# Side-chain requirements for a nanobody against a cell division protein

The target was a cell division protein, or possibly a single domain of one, with the sequence: MNTFDKVKQIAEANKEGFTISLLDFQTPKNGYCVAMKMTQDSFGDEGLKRVIEIAKQSTYVVGGWYDNQSKRFYYDCVMIVEELQAALSLGRANEQLAIFDIGNANVIEL

The binding site spanned several strands and their neighbouring loops and helices. Design began from a 114-residue nanobody: QVQLQESGGGLVQAGGSLRLSCAASGSLSSLNVMGWYRQAPGKQREFVAISYGGITDSAGSVKGRFTISRDNAKNTVYLQMNSLEPEDTAVYYCNVEKGLSHYWGQGTQVTVSA

A model of the two together, with the target as the first chain:
């Protein structure tokens, strides 16, 4: 099963949201998840292909969630940032509404 | 693996300028996050500036005075520090994020005298 198919399988099982490494298909254990602005509005199969390509050049981390209003699966290339203030700065610079604290399973609104 | 070498620190009078450099060894793309952090004695390490994919940002306390820049061909990130204040005295660390790994330099001391 190739990377695209495996991520898509994980996404369909986790419509509320997922964040996985393309290296082992597991959720990173620590840090803050910050989505990249450049993958904003990436949805569907074409969006996922683009997000995977960007992730392979950078973080190897992909996230996504299903939006019931639009009936679309959105995908993101995700940065895993260790320091909170850097994560907040990047989140704002990437125009994100929130970042995610992996270790505490907590959403931090911006 | 990535190794980081900071340089450019030193002693400077308030109002002065310094330019820090951090050269990274290994394979990096412009989408790998590179940044600067600092730690003053008795304080926690704090964010200073960050760069990836042509996007830059800096901490509010240094905004307008410090500028991060990057030469992707040399795998090098710079921190131009202007209008230095005694409160900027710290060890400055370079950081690179590649995949799930975070690499830190050994740091370079910046001392700003009144």
């Amino acid at each position: 099963m190739n990377t695209f198919d495996k991520v898509k399988q994980i996404a369909e099982a986790n419509k509320e949201g997922f964040t996985i490494s393309l290296l082992d298909f597991q959720t990173p254990k620590n840090g803050y998840c910050v989505a990249m602005k450049m993958t904003q509005d990436s949805f569907g199969d074409e969006g996922l292909k683009r997000v995977i390509e960007i992730a392979k050049q950078s973080t190897y981390v992909v996230g996504g969630w299903y939006d019931n209003q639009s009936k679309r699966f959105y995908y993101d290339c995700v940065m895993i940032v260790e320091e909170l203030q850097a994560a907040l700065s990047l989140g704002r610079a990437n125009e994100q509404l929130a970042i995610f604290d992996i270790g505490n399973a907590n959403v931090i609104e911006l | 693996q990535v190794q980081l070498q900071e340089s450019g620190g030193g002693l400077v009078q308030a109002g002065g300028s310094l330019r820090l450099s951090c050269a990274a060894s290994g394979s990096l793309s412009s989408l790998n996050v590179m940044g600067w952090y600092r730690q003053a004695p008795g304080k926690q390490r704090e964010f200073v500036a960050i760069s990836y994919g042509g996007i830059t940002d800096s901490a509010g306390s240094v905004k307008g005075r410090f500028t991060i820049s990057r030469d992707n061909a040399k795998n090098t990130v710079y921190l131009q520090m202007n209008s230095l204040e005694p409160e900027d005295t710290a060890v400055y660390y370079c950081n690179v994020e590649k995949g799930l790994s975070h690499y830190w330099g050994q740091g370079t001391q910046v001392t700003v005298s009144a």

Residues are numbered sequentially along each chain, without an antibody numbering scheme. All structures and effects on binding described here were computed by structure prediction, and none was measured experimentally.

In the starting model, the nanobody's first binding loop, CDR1, met target M38, Q57, S58 and M79. CDR2 and nearby framework residues lay along the target helix running from Q85 to N94, while CDR3 reached target P28, S58, V61, I80 and E82. Each trial was compared with the parent sequence, meaning the best design available at that point.

## CDR2 and the target helix

Trial 1 combined Y52F and D57E in CDR2 and gave a poorer predicted binder. Binder Y52 had rested against target M36, M79 and L90 and hydrogen-bonded to N94, while binder D57 bonded to target S89. The variant could not be placed reliably. Phenylalanine lacks the tyrosine hydroxyl, so loss of the N94 bond was a plausible cause, although the substitutions were not separated here.

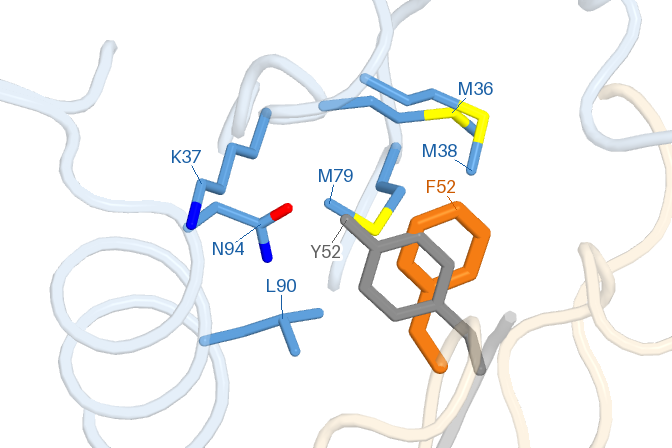
Y52F near target M36, M79, L90 and N94, with the old side chain in gray, the new one in orange and target residues in blue. In every panel, a dashed line is a polar contact in that particular model; the discussion ignores those that don't recur across predictions.

In trial 2, D57Y in CDR2 together with H102M in CDR3 was computed to be strongly unfavorable. Both original residues had formed hydrogen bonds, D57 to target S89 and H102 to the backbone of target I80. Disturbing polar anchors in separate parts of the site may have been costly, but no dependable model of the complex emerged to show it.

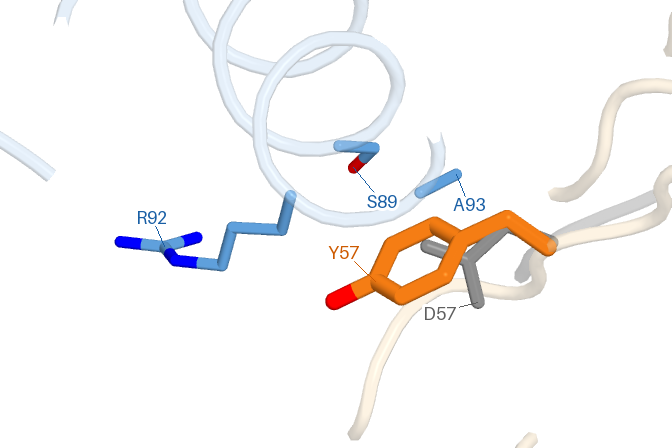
D57Y beside target S89, R92 and A93.

## CDR3 and the target strands

Trial 3 introduced L100F, which left predicted binding essentially unchanged. The leucine had contacted target P28 and V61, and the larger ring additionally reached I20, S21, Q26, T27 and I80. Elsewhere, some contacts formed while others disappeared, including the backbone hydrogen bond between binder G99 and target S58. These changes may have cancelled out, and the parent sequence was retained.

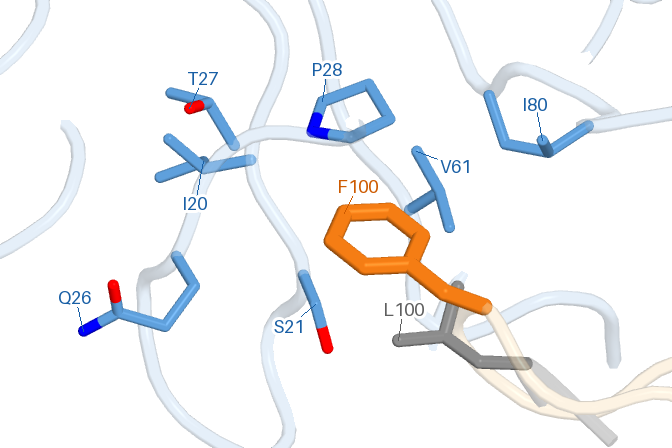
L100F among target I20, S21, Q26, T27, P28, V61 and I80.

The E97G substitution of trial 4 was computed to be roughly neutral and was not adopted. The glutamate had only grazed target I80, V81 and E82, and glycine made no persistent contact. In this parent sequence, the side chain apparently contributed little.

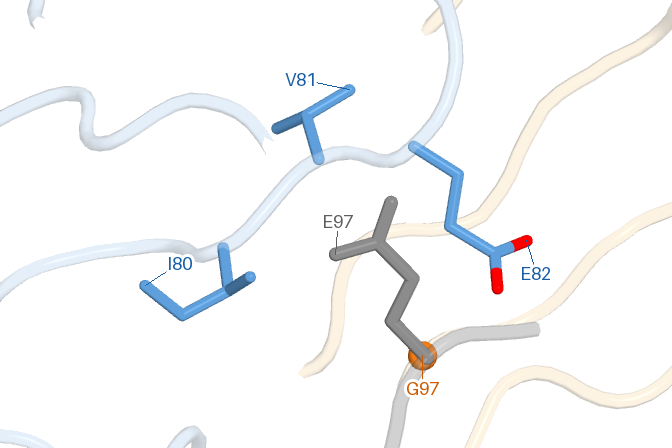
E97G opposite target I80, V81 and E82.

## The periphery of CDR1 and CDR2

Trial 5 tested S29A in CDR1, and the result was a poorer predicted binder. The serine had hydrogen-bonded to the backbone of target Q57, which an alanine side chain cannot do. Alanine may have been too short to offer another interaction in exchange, although the variant's position on the target was uncertain.

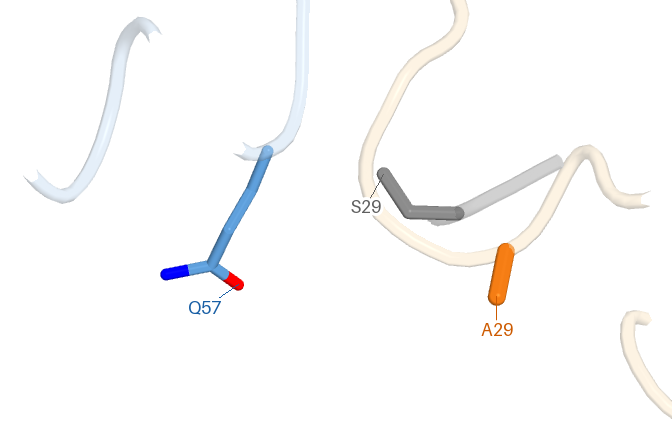
S29A near target Q57, with the variant superimposed on the earlier design's pose.

Trial 6 tested G54D in CDR2, and the result was a better predicted binder, which became the parent sequence. Neither residue maintained contact with the target, so direct interactions did not explain the gain. Farther away, binder E97 settled against target I80, and binder L100 reached target S21. Replacing a flexible glycine may have influenced how the nanobody sat.

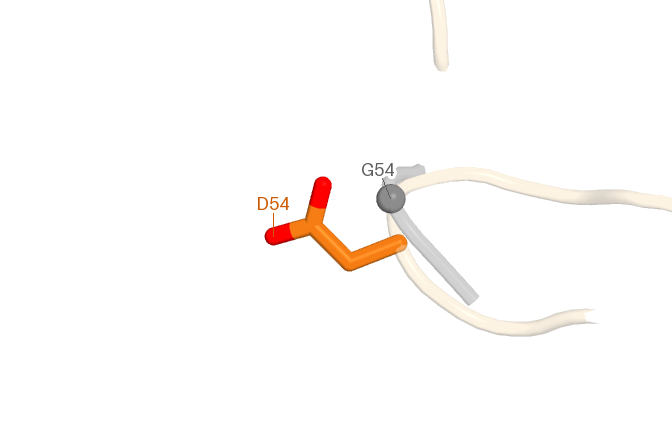
G54D, with no target residue near enough to be drawn.

## CDR3 and the surrounding contacts

Trial 7 paired T56L in CDR2 with E97I in CDR3 and was computed to be unfavorable. Binder position 56 had no lasting target contact in either form. In the new parent sequence, however, E97 lay against target I80 and hydrogen-bonded to its backbone, whereas isoleucine scarcely reached it. Binder L100 also lost target S21. The missing polar interaction was a reasonable explanation, though T56L could have contributed.

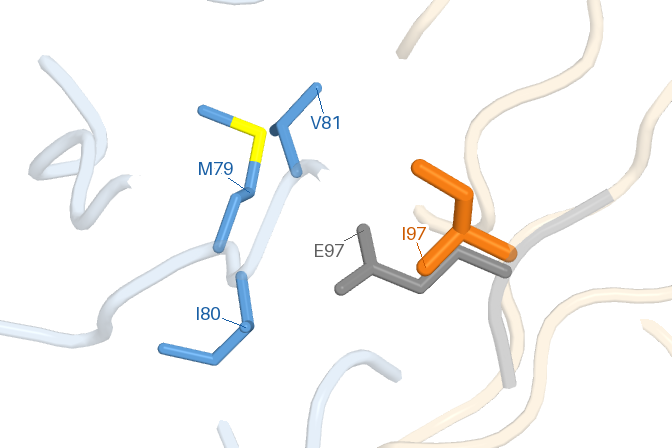
E97I alongside target M79, I80 and V81.

E97K and G99Y, both in CDR3, produced a much poorer predicted binder in trial 8. Binder E97 had been bonded to target I80, and G99 had lain lightly against the target loop from S58 to Y60. No reliable arrangement was found for the variant. The charge reversal, the bulky ring in place of glycine, or both may have disrupted the fit of CDR3.

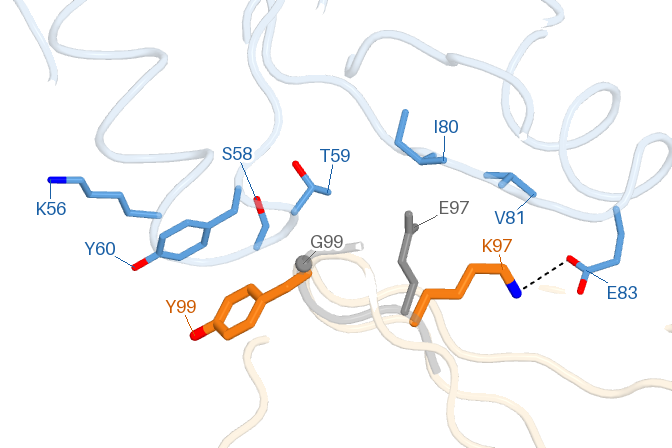
E97K and G99Y near target S58, T59, Y60, I80 and V81.

In trial 9, the CDR3 substitution H102E was computed to be unfavorable. Glutamate preserved the contact with target E82 but lost the histidine's hydrogen bond to the target I80 backbone. Binder E97 also disengaged from I80. Besides removing a bond, the substitution placed a negative charge next to an acidic target residue, which may have added repulsion.

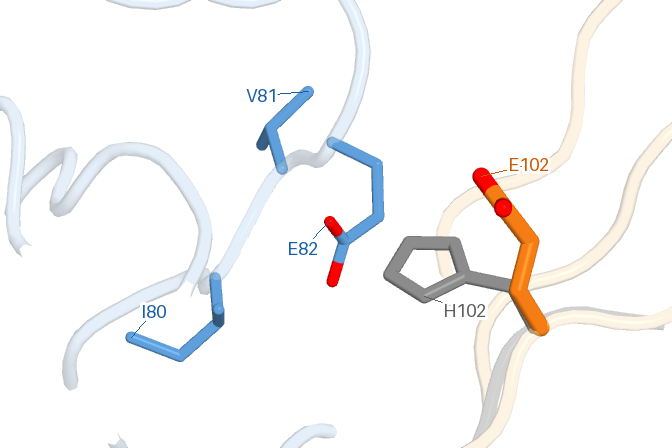
H102E next to target I80, V81 and E82.

Trial 10 joined L31A in CDR1 to E97I in CDR3, yielding a poorer predicted binder. The leucine had touched target M38, whereas alanine contacted S58. Isoleucine again failed to bond to target I80, and binder L100 lost target P28. The recurrence of E97I cast suspicion on it, but the lost hydrophobic contact with M38 was also a candidate.

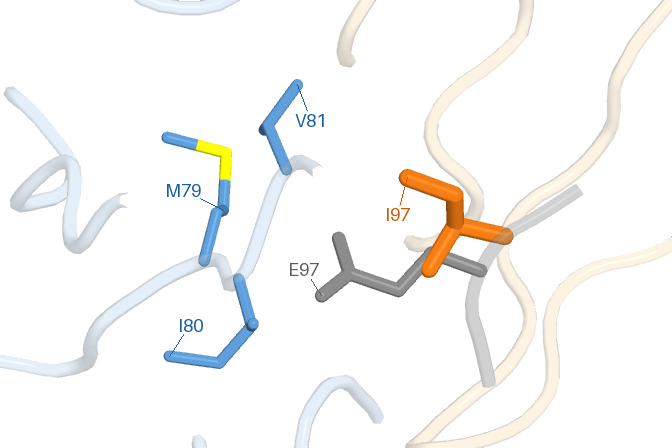
E97I facing target M79, I80 and V81.

With D57E in CDR2 and G99V in CDR3, trial 11 made no appreciable difference to predicted binding, and the parent sequence stood. Binder E57 contacted target S89 and A93 without the aspartate's hydrogen bond to S89. Valine leaned against target L23 and Y60, where glycine had only skimmed the S58 to Y60 loop. The result could have concealed opposing effects.

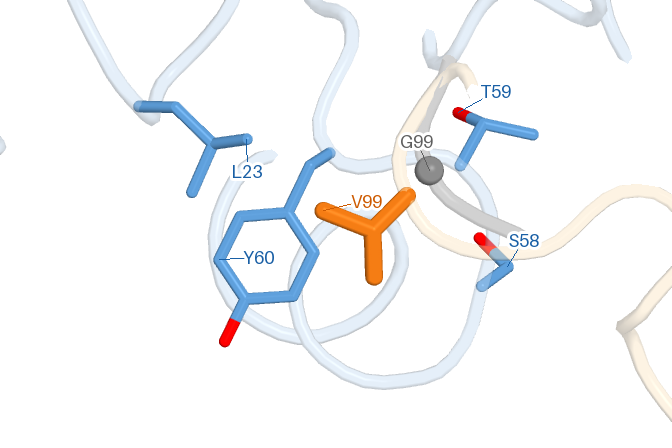
G99V beside target L23, S58, T59 and Y60.

Trial 12 combined I50P in CDR2 with E97A in CDR3 and was computed to be unfavorable. Binder I50 had made a hydrophobic contact with target L90, and E97 had bonded to target I80. The variant's binding mode was unresolved. Proline restricts the backbone and lacks an amide hydrogen, while alanine has no polar side chain, so either might have been responsible.

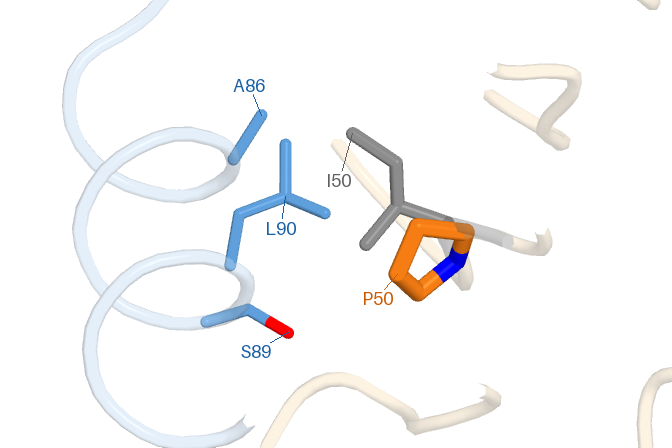
I50P near target A86, S89 and L90.

Trial 13 combined S29K in CDR1 with L100A in CDR3 and was computed to be favorable, so both entered the parent sequence. Lysine lay against target Q57 in place of the serine's hydrogen bond, suggesting that a long side chain could compensate where alanine had not. Binder A100 kept target P28 and exchanged S21 and V61 for I80. Its small size may have let CDR3 sit closer, but neither substitution could be credited alone.

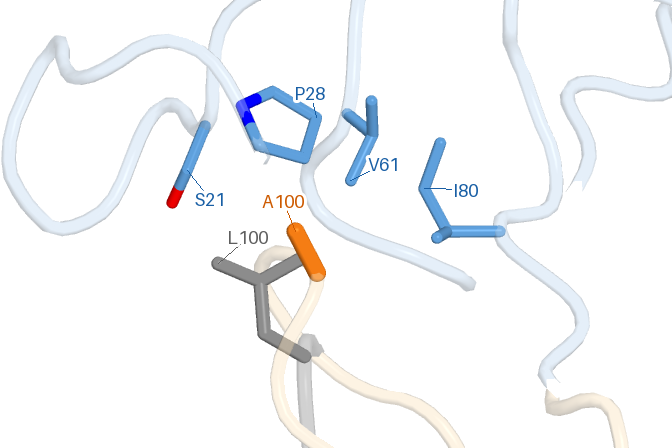
L100A among target S21, P28, V61 and I80.

## The target's Y60 loop, I80 strand and S89 helix

In trial 14, D57Y in CDR2 and G99D in CDR3 gave a much poorer predicted binder. Tyrosine touched target S89 and A93 but lost the hydrogen bond to S89. The backbone of binder G99 had by now been bonded to target S21 and T59, whereas aspartate contacted only Y60. The nanobody shifted, with A100 taking over the T59 bond and losing target P28, K98 leaving target Y60, and F47 leaving target Q85. Glycine may have suited this close backbone approach, although D57Y could also have caused harm.

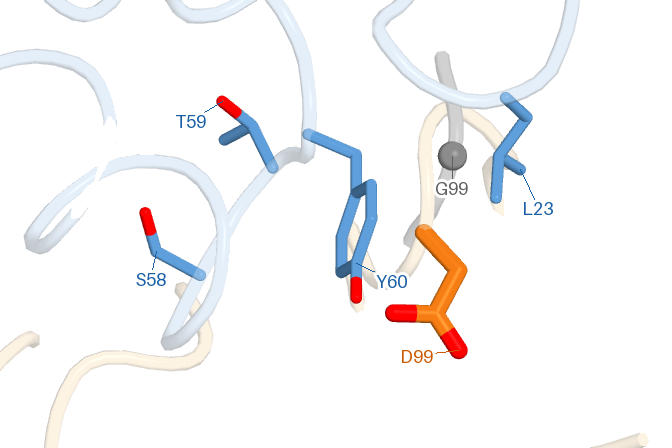
G99D near target L23, S58, T59 and Y60, with the old binder superimposed on the new pose.

The CDR3 substitution K98T, made alone in trial 15, was computed to be strongly unfavorable. Lysine had rested against target Y60, while threonine made only glancing contact with that loop. The long aliphatic portion of lysine can lie along an aromatic ring, and the short, branched threonine probably lacked the reach.

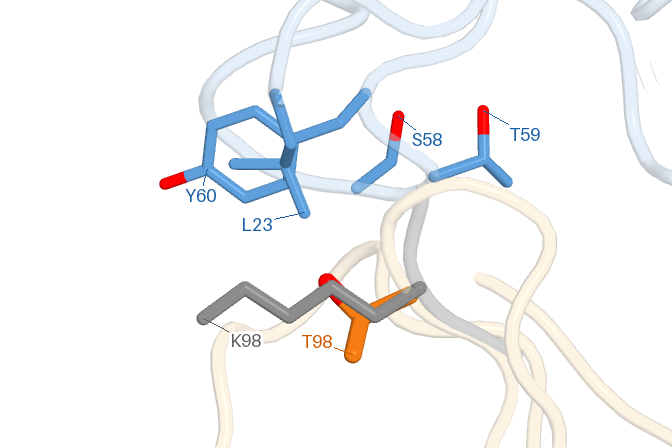
K98T opposite target L23, S58, T59 and Y60.

Trial 16 placed H102L in CDR3, making a much poorer predicted binder. Leucine still touched target E82 but lost V81 and the hydrogen bond to the I80 backbone. Binder A100 also lost I80. Since neither an acidic nor a hydrophobic replacement had preserved the bond, the ability of histidine to donate a hydrogen bond from a flat ring appeared important.

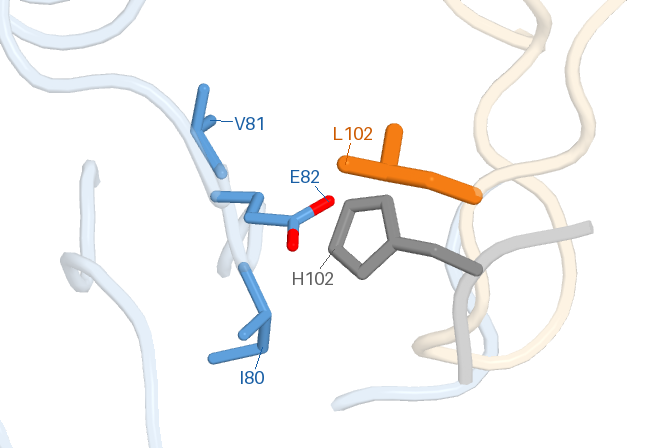
H102L alongside target I80, V81 and E82.

Trial 17 placed D57E alone in CDR2, making a better predicted binder that was kept. Like aspartate, glutamate contacted and hydrogen-bonded to target S89. Elsewhere, binder L31 gained a backbone hydrogen bond with target S58, V33 reached target T59, and K98 reached target L23, while F47 left target Q85. The extra methylene may have allowed the nanobody to settle while holding S89. This result pointed toward Y52F as the liability in trial 1, although the parent sequences differed.

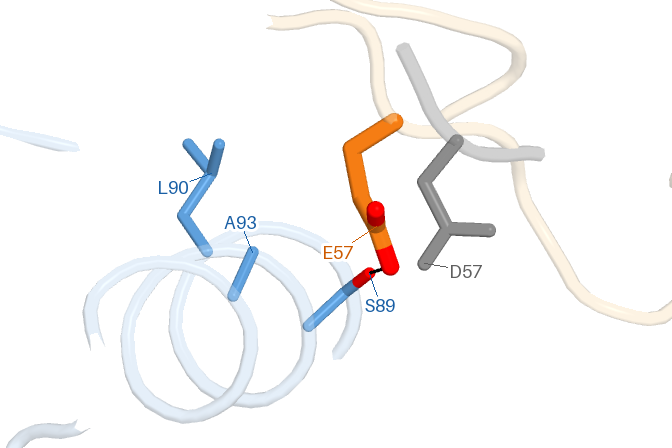
D57E beside target S89, L90 and A93.

## The complete interface

The best design came from trial 17 and carried S29K, G54D, D57E and L100A. It was a far better predicted binder than the starting nanobody, with a confidently modelled interface and the sequence: QVQLQESGGGLVQAGGSLRLSCAASGSLKSLNVMGWYRQAPGKQREFVAISYGDITESAGSVKGRFTISRDNAKNTVYLQMNSLEPEDTAVYYCNVEKGASHYWGQGTQVTVSA

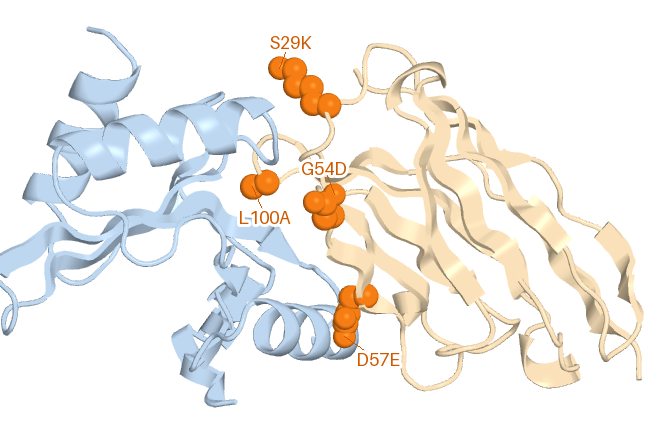
The final complex, with the target in pale blue, the binder in pale orange and side chains that differ from the start as orange spheres.

In CDR3, the predictions favored hydrogen bonds to the target backbone, supported by close side-chain contact. The clearest evidence was for histidine at binder position 102, bonded to target I80, and a long lysine at 98, against target L23 and Y60. Glutamate at 97 appeared useful once it engaged target I80, and glycine at 99 bonded through its backbone to target S21 and T59, though support for both came from paired substitutions. Alanine sufficed at binder position 100, where added aromatic bulk had brought no benefit.

Along the target helix, the predictions favored glutamate at binder position 57 and, less certainly, a hydrophobic I50 against target L90 and a Y52 able to bond to target N94. Aspartate was preferred to glycine at binder position 54 despite making no direct contact. In CDR1, they favored a side chain at 29 that could engage target Q57, with L31 retained against target M38. They disfavored alanine at binder position 29, threonine at 98, and acidic or aliphatic replacements at 102. More tentatively, they argued against proline at 50, tyrosine at 57, and aromatic or acidic residues at 99.